# Fitting a nanobody to an acyl carrier protein

One serine defines an acyl carrier protein, anchoring the flexible arm that holds growing acyl chains. Our target is a bacterial member of the family, and the binder is a nanobody placed over that serine.

The target sequence: MDEPLFAAIRRIAADVFGVPVDQITPASSHDSIENWDSIHHLNLVLSLEHAFSVQFEPEQIQQMLSIDLVVRQVREAMARRDAGTSR

The starting nanobody: EVQLQASGGGLVQAGGSLRLSCAASGRTRMITYMAWFRQAPGKEREFVTAIFLPTGSTSYTDSVKGRFTISRDNAKNTVYLEMNSLKPEDTAVYYCATSRSFDPSKSPTEEEYDYWGQGTQVTVSS

Predicted structure:
Amino acid sequence: MDEPLFAAIRRIAADVFGVPVDQITPASSHDSIENWDSIHHLNLVLSLEHAFSVQFEPEQIQQMLSIDLVVRQVREAMARRDAGTSR
Amino acid sequence: EVQLQASGGGLVQAGGSLRLSCAASGRTRMITYMAWFRQAPGKEREFVTAIFLPTGSTSYTDSVKGRFTISRDNAKNTVYLEMNSLKPEDTAVYYCATSRSFDPSKSPTEEEYDYWGQGTQVTVSS
């Protein structure tokens, strides 16, 4: 787990869900964060796209079931972004 | 893991109104679309309307536009279909369905709906 990437995502998620940053762990999920529903999930996705200058495919969005999975999808999207901007 | 209970169907005269309800239970947090489909006797099931829950954006098939309204109550696990100015061609079994598609630009195709209710009969007499 990339510590700086996780820390940035954790802060974004805490802001979106309206919870203290300490409450966000890699295991945090739709089941453990009360207001992590589809509406807040969209807000999280849009915030991540803005923060990391990436675009997620619908299937990537659907796989963001927990914070550690969010981190994986952000890392994959950044890799795809970097591959697309460099030859 | 999601159960859908559709209700509110019945027999009405042409020009009448009905309100259908669809309640979802179980693992509902990541439902992104709720929709109504209908199937008339001898016909294929067809899309009627859907709501994209994250934004509240709605879509309607042309034949019901202006007459039907989909809405969601505060519980967010129930959708309604307000059907006004009913016509005999609206006669069908109405099914509610849910999807987890996260594509707001295109309503899910019938195959992309994960869970389906048992349906409720709407009969419109002339």
């Amino acid at each position: 787990m990339d510590e700086p990437l996780f820390a940035a995502i954790r802060r974004i998620a805490a802001d979106v869900f309206g919870v203290p940053v300490d409450q966000i762990t890699p295991a945090s999920s739709h089941d453990s964060i009360e207001n992590w529903d589809s509406i807040h999930h969209l807000n999280l996705v849009l915030s991540l796209e803005h923060a990391f200058s990436v675009q997620f495919e619908p299937e990537q969005i659907q796989q963001m079931l927990s914070i550690d999975l969010v981190v994986r999808q952000v890392r994959e999207a950044m890799a795809r972004r970097d591959a697309g901007t460099s030859r | 893991e999601v159960q859908l209970q559709a209700s509110g169907g019945g027999l009405v005269q042409a020009g009448g109104s009905l309100r259908l309800s669809c309640a979802a239970s179980g693992r509902t947090r990541m439902i992104t679309y709720m929709a109504w489909f209908r199937q008339a006797p001898g016909k294929e099931r067809e899309f009627v309307t859907a709501i994209f829950l994250p934004t509240g954006s709605t879509s309607y098939t042309d034949s019901v536009k202006g007459r039907f309204t989909i809405s969601r109550d505060n519980a967010k696990n129930t959708v309604y279909l307000e059907m006004n100015s009913l016509k005999p061609e609206d006669t069908a079994v109405y099914y509610c369905a849910t999807s987890r598609s996260f594509d707001p630009s295109k309503s899910p195709t019938e195959e992309e709906y994960d869970y389906w209710g048992q349906g409720t009969q709407v009969t419109v007499s002339s």

Structures and outcomes here are all computed predictions, and none comes from an experiment. Numbering runs sequentially along each chain, with no antibody scheme.

The serine is target S38, in a helical patch with H41, L42, P58, I61 and Q62, flanked by a loop carrying H30, D31, E34 and D37. The nanobody's CDR1 lies along that loop, while CDR2 and CDR3 meet the helices. Each round edits the current lead, initially the starting design, and is compared with it.

## 1. What do tryptophan in CDR1 and glutamine in CDR2 do?

The edits are R to W at position 29 and P to Q at position 54. Binder R29 hydrogen-bonds to the target backbone at H30, E34 and S38, while P54 rests on target S38 and L42.

The pair ranks worse, with no reliable binding pose. Either edit could be responsible.

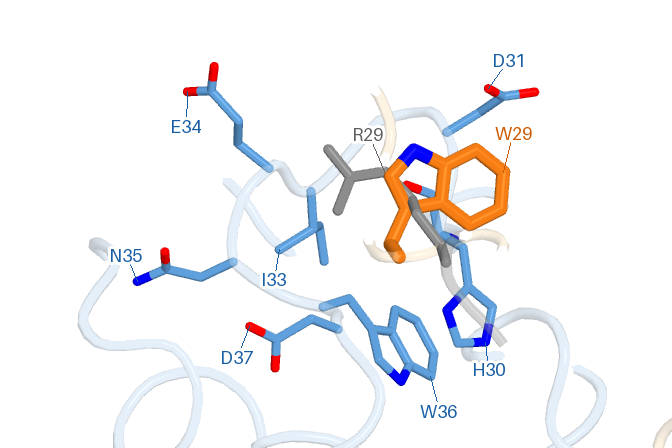
R to W at position 29 beside target H30, E34 and D37, with the old side chain gray, the new one orange and target residues blue. These views use one predicted model apiece and draw its polar contacts as dashes; only those that persist from model to model count as bonds in the text.

## 2. How do two branched side chains fare?

This round makes P to I at position 54, against target S38 and L42, and S to T at position 101, which grazes target Q62.

Together they are predicted to weaken binding. The nanobody's placement becomes uncertain, and the two effects can't be separated.

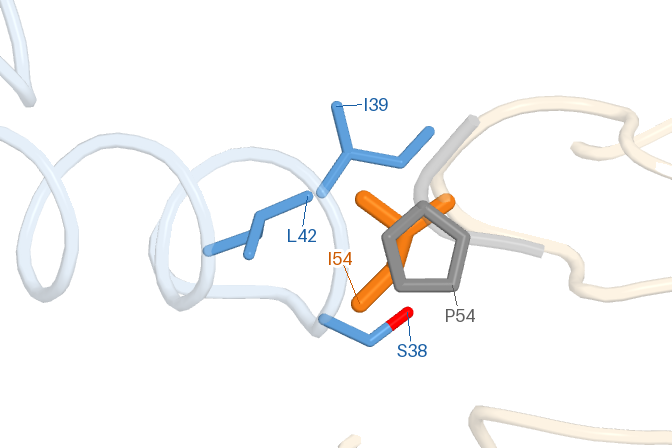
P to I at position 54, laid onto the earlier pose near target S38, I39 and L42.

## 3. What does a larger ring do in CDR3?

The edit is F to W at position 102, where the phenyl ring lies against target H41, L42 and I61.

It is predicted to strengthen binding greatly and becomes the current lead. Tryptophan keeps those contacts and adds target S38, P58 and Q62, although binder M30 loses touch with H41. The broader ring probably covers this largely nonpolar patch more completely.

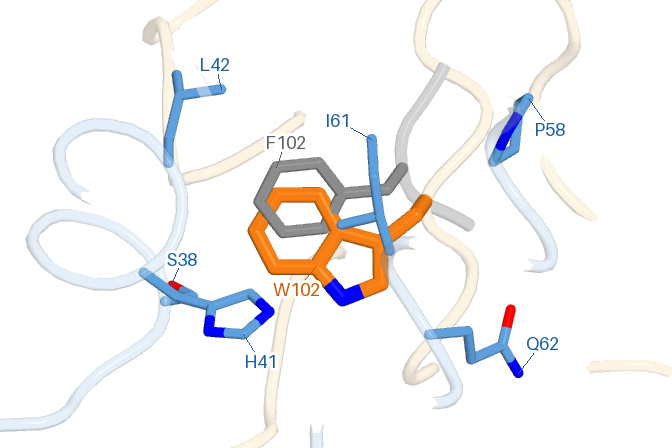
F to W at position 102 among target S38, H41, L42, P58, I61 and Q62.

## 4. Can isoleucine alone stand in for proline?

Now P to I at position 54 comes by itself, replacing the ring that touches target S38 and L42.

The variant ranks far worse and has no dependable pose. Isoleucine is nonpolar too, so what goes missing may be proline's compact shape or its restraint on the backbone.

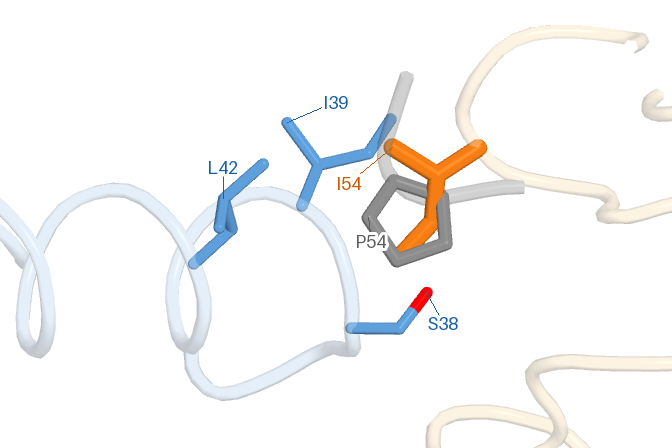
P to I at position 54 near target S38, I39 and L42.

## 5. What about leucine there?

With P to L at position 54, the side chain facing target S38 and L42 branches farther from the backbone.

This is predicted to be very harmful, again leaving the pose unresolved. Moving the branch doesn't help, which suggests proline itself matters.

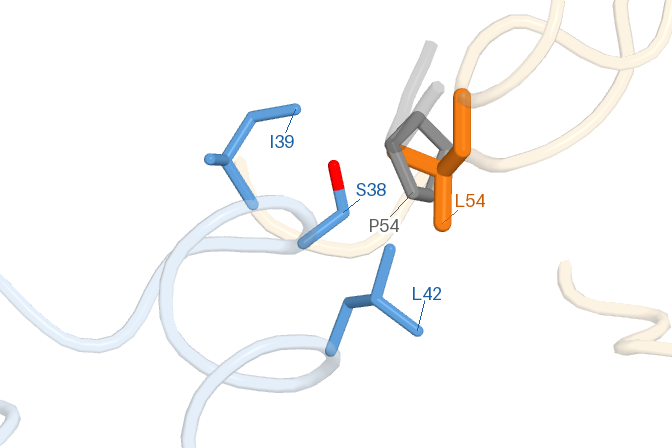
P to L at position 54 near target S38, I39 and L42.

## 6. Does a charge at the rim matter?

The edit, R to N at position 100, shortens and neutralizes a CDR3 residue that only brushes target Q62.

The design is predicted to bind better, so N100 joins the current lead. Asparagine makes the same faint contact, leaving the gain unexplained.

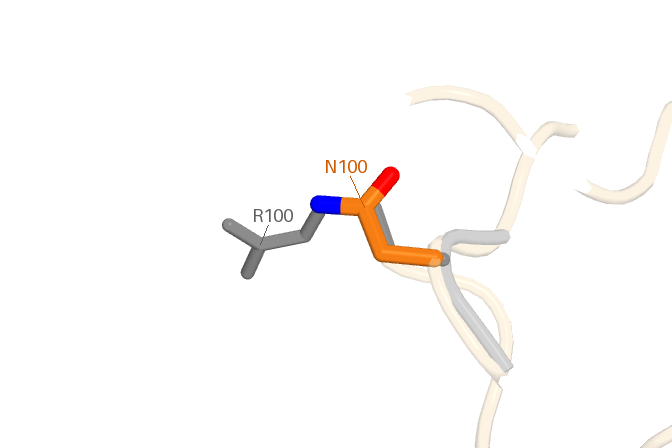
R to N at position 100, with no target residue close enough to draw.

## 7. What does a longer neighbor do?

Next is S to M at position 101, where serine skims target Q62.

This is predicted to destabilize the complex. Methionine still hardly reaches Q62, and binder W102 gives up target P58 as binder D103 picks it up. The added bulk may nudge the loop.

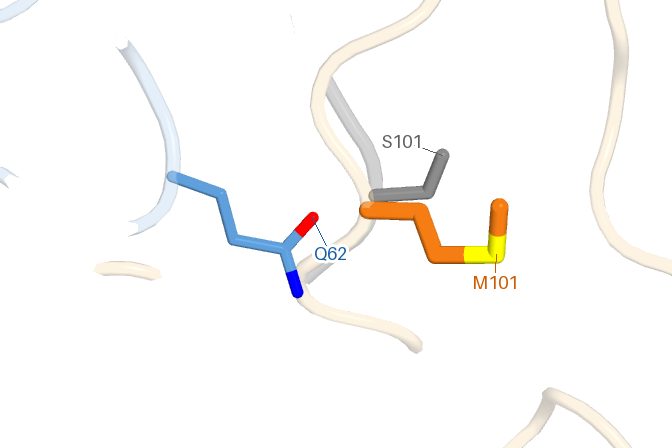
S to M at position 101 beside target Q62.

## 8. What happens on the serine's flanks?

The edits are T to P at position 32 and L to F at position 53. Both old residues lightly touch target S38, and L53 also brushes target I39.

The combination ranks worse. P32 has no steady contact, and F53 stays marginal. Binder M30 gains target W36, D37 and H41, but binder I31 loses its backbone hydrogen bond to S38, and W102 loses target L42. Proline might distort CDR1, though neither edit is tested alone.

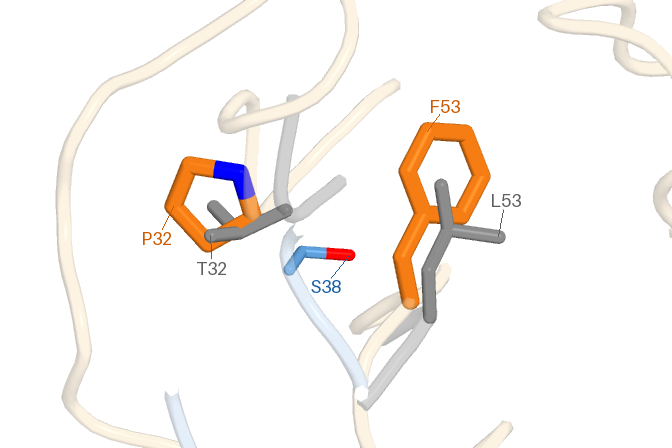
T to P at position 32 and L to F at position 53 around target S38.

## 9. How do threonine in CDR1 and isoleucine in CDR2 fare?

This round makes R to T at position 29 and L to I at position 53. In the current lead, R29 hydrogen-bonds to the target backbone at H30, D31, I33, E34 and S38 and leans on E34 and D37. L53 grazes target S38 and I39.

The pair is predicted to stabilize the complex, and both edits carry forward. T29 keeps only the D37 contact and the backbone-to-backbone bond with S38, while I53 touches as lightly as leucine. The contacts don't explain the gain, but arginine's extra bonds appear dispensable.

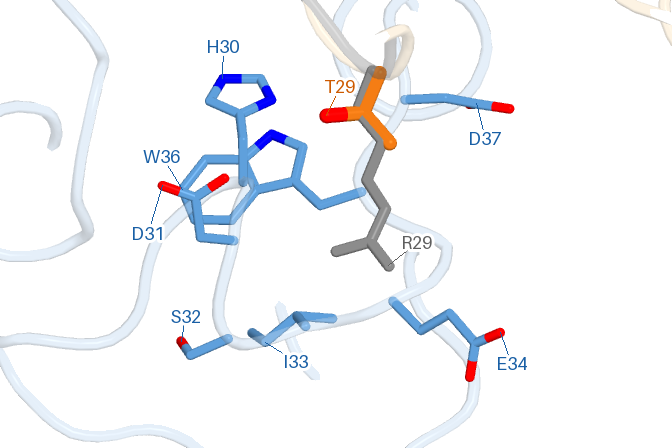
R to T at position 29 beside target H30, D31, I33, E34 and D37.

## 10. Can a flexible chain replace the ring?

The edit is W to M at position 102, where tryptophan spans target S38, H41, L42, P58, I61 and Q62.

The variant is predicted to bind far worse, with no convincing pose. Methionine is hydrophobic but probably too narrow and mobile to cover the patch.

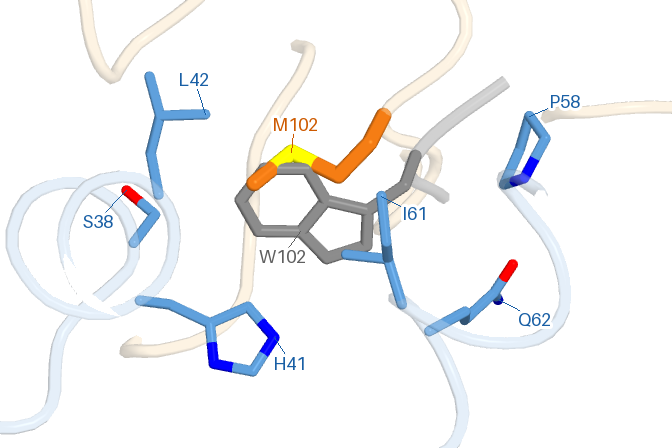
W to M at position 102 among target S38, H41, L42, P58, I61 and Q62.

## 11. How does CDR1 respond to isoleucine and proline?

Here T to I at position 29 accompanies M to P at position 30. T29 touches target D37 and bonds to S38, while M30 rests on target H30.

Binding is predicted to weaken sharply, and no clear pose emerges. Proline could bend the backbone that meets S38, but isoleucine may share the blame.

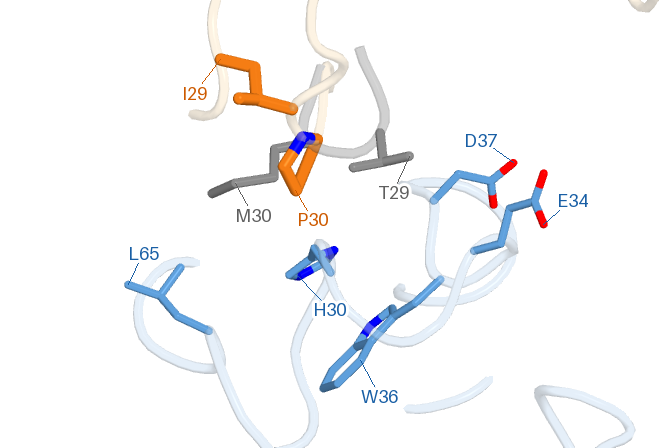
T to I at position 29 and M to P at position 30, laid onto the earlier pose near target H30 and D37.

## 12. What if two starting residues return?

The edits are T to R at position 29, beside target D37 and S38, and W to F at position 102, on the helical patch.

This ranks far worse. R29 regains bonds to the target backbone at H30, I33 and E34, and binder M30 recovers target H41, but F102 misses target S38 and L42. Round 3 makes the smaller ring the likelier cause.

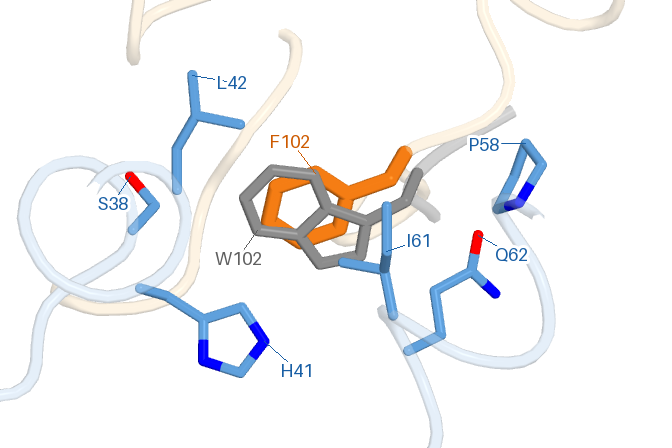
W to F at position 102 among target S38, H41, L42, P58, I61 and Q62.

## 13. Does a residue off the interface count?

The edit, E to G at position 112, removes a CDR3 side chain with no lasting target contact.

It is predicted to be harmless but no improvement, so it isn't kept. Glycine makes no steady contact either. The backbones of binder N100 and W102 gain hydrogen bonds to target Q62, without apparent benefit.

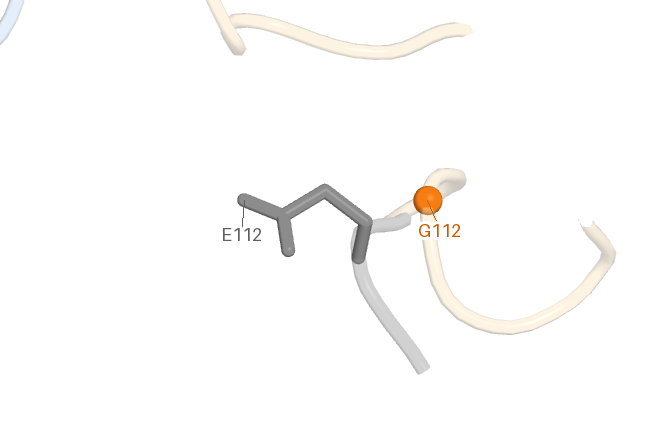
E to G at position 112, with no target residue close enough to draw.

## 14. What does a second aromatic in CDR3 do?

With S to F at position 101, a ring replaces the serine that skims target Q62.

The edit is predicted to be very harmful. Phenylalanine only grazes Q62, and binder W102 loses target P58, as in round 7. Bulk here seems to unseat the tryptophan.

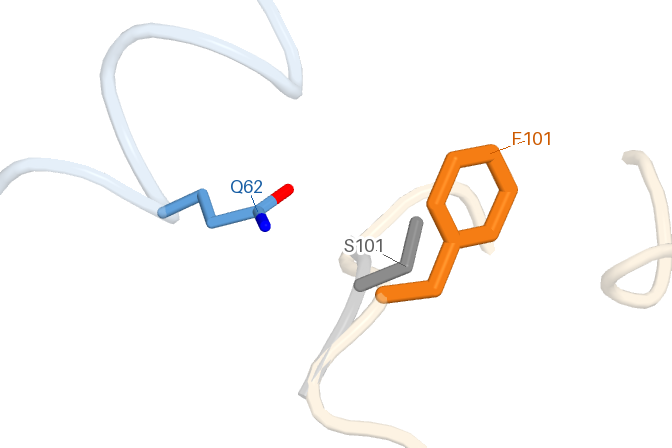
S to F at position 101 beside target Q62.

## 15. Does position 29 need a side chain?

The edit is T to G at position 29, where threonine touches target D37 and its backbone bonds to S38.

The design ranks about the same, and T29 stays. Glycine loses D37 but keeps the S38 bond, suggesting that the backbone does the essential work.

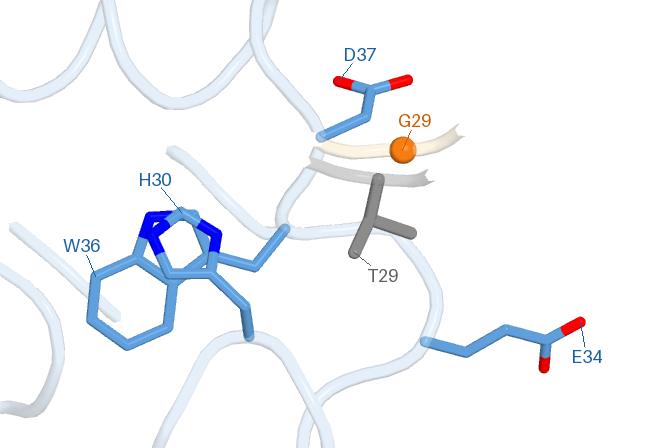
T to G at position 29 near target H30, E34, W36 and D37.

## 16. How does tyrosine sit against a histidine?

This round makes M to Y at position 30, where methionine lies against target H30.

It is predicted to destabilize the complex severely, leaving no trustworthy pose. A rigid ring may not fit where methionine can bend.

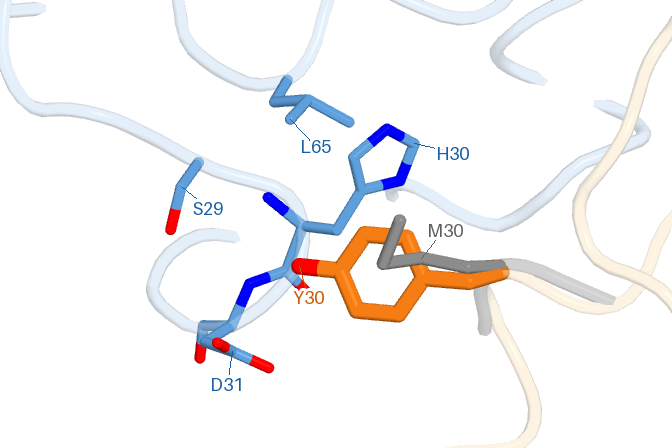
M to Y at position 30, laid onto the earlier pose near target H30, D31 and L65.

## 17. What do longer chains do near the serine?

The edits are T to Q at position 32, which brushes target S38, and P to M at position 54, which rests on target S38 and L42.

The pair ranks far worse, with the pose uncertain. That fits every other replacement of P54, though glutamine may contribute.

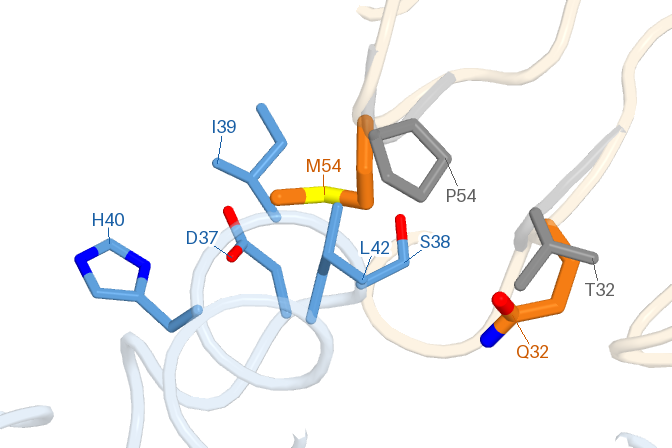
T to Q at position 32 and P to M at position 54, laid onto the earlier pose near target S38, I39 and L42.

## What this target wants

The best design comes from round 9 and carries T29, I53, N100 and W102. It ranks far better than the start, with a confidently predicted interface.

Its sequence: EVQLQASGGGLVQAGGSLRLSCAASGRTTMITYMAWFRQAPGKEREFVTAIFIPTGSTSYTDSVKGRFTISRDNAKNTVYLEMNSLKPEDTAVYYCATSNSWDPSKSPTEEEYDYWGQGTQVTVSS

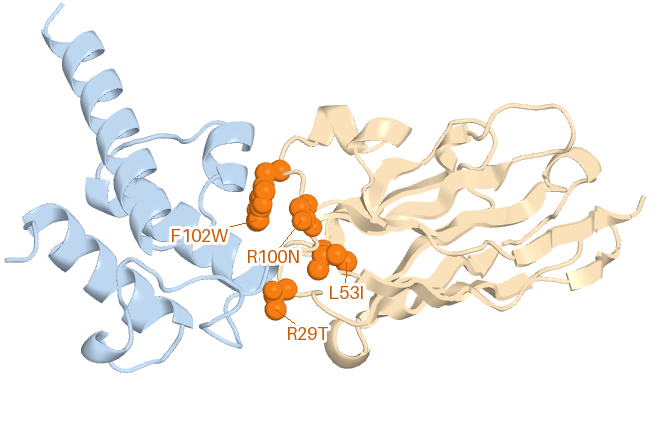
The final complex, with the target pale blue, the binder pale orange and the side chains that differ from the start as orange spheres.

Above all, the predictions favor a broad aromatic at binder position 102, with tryptophan covering the helical patch from target S38 to Q62. They also favor proline at 54 against target S38 and L42, and a CDR1 backbone that hydrogen-bonds to S38 through positions 29 and 31. Threonine or glycine suffices at 29, and flexible methionine suits 30. Asparagine is preferred to arginine at 100, while I53 is supported only alongside T29. Binder R27's salt bridge to target D31 and binder D103's contact with target P58 complete the interface, though neither position is tested.

The predictions argue against replacing P54, shrinking W102, putting tyrosine at 30 or crowding position 101 with a large side chain. Extra hydrogen bonds alone are no sign of a better design here.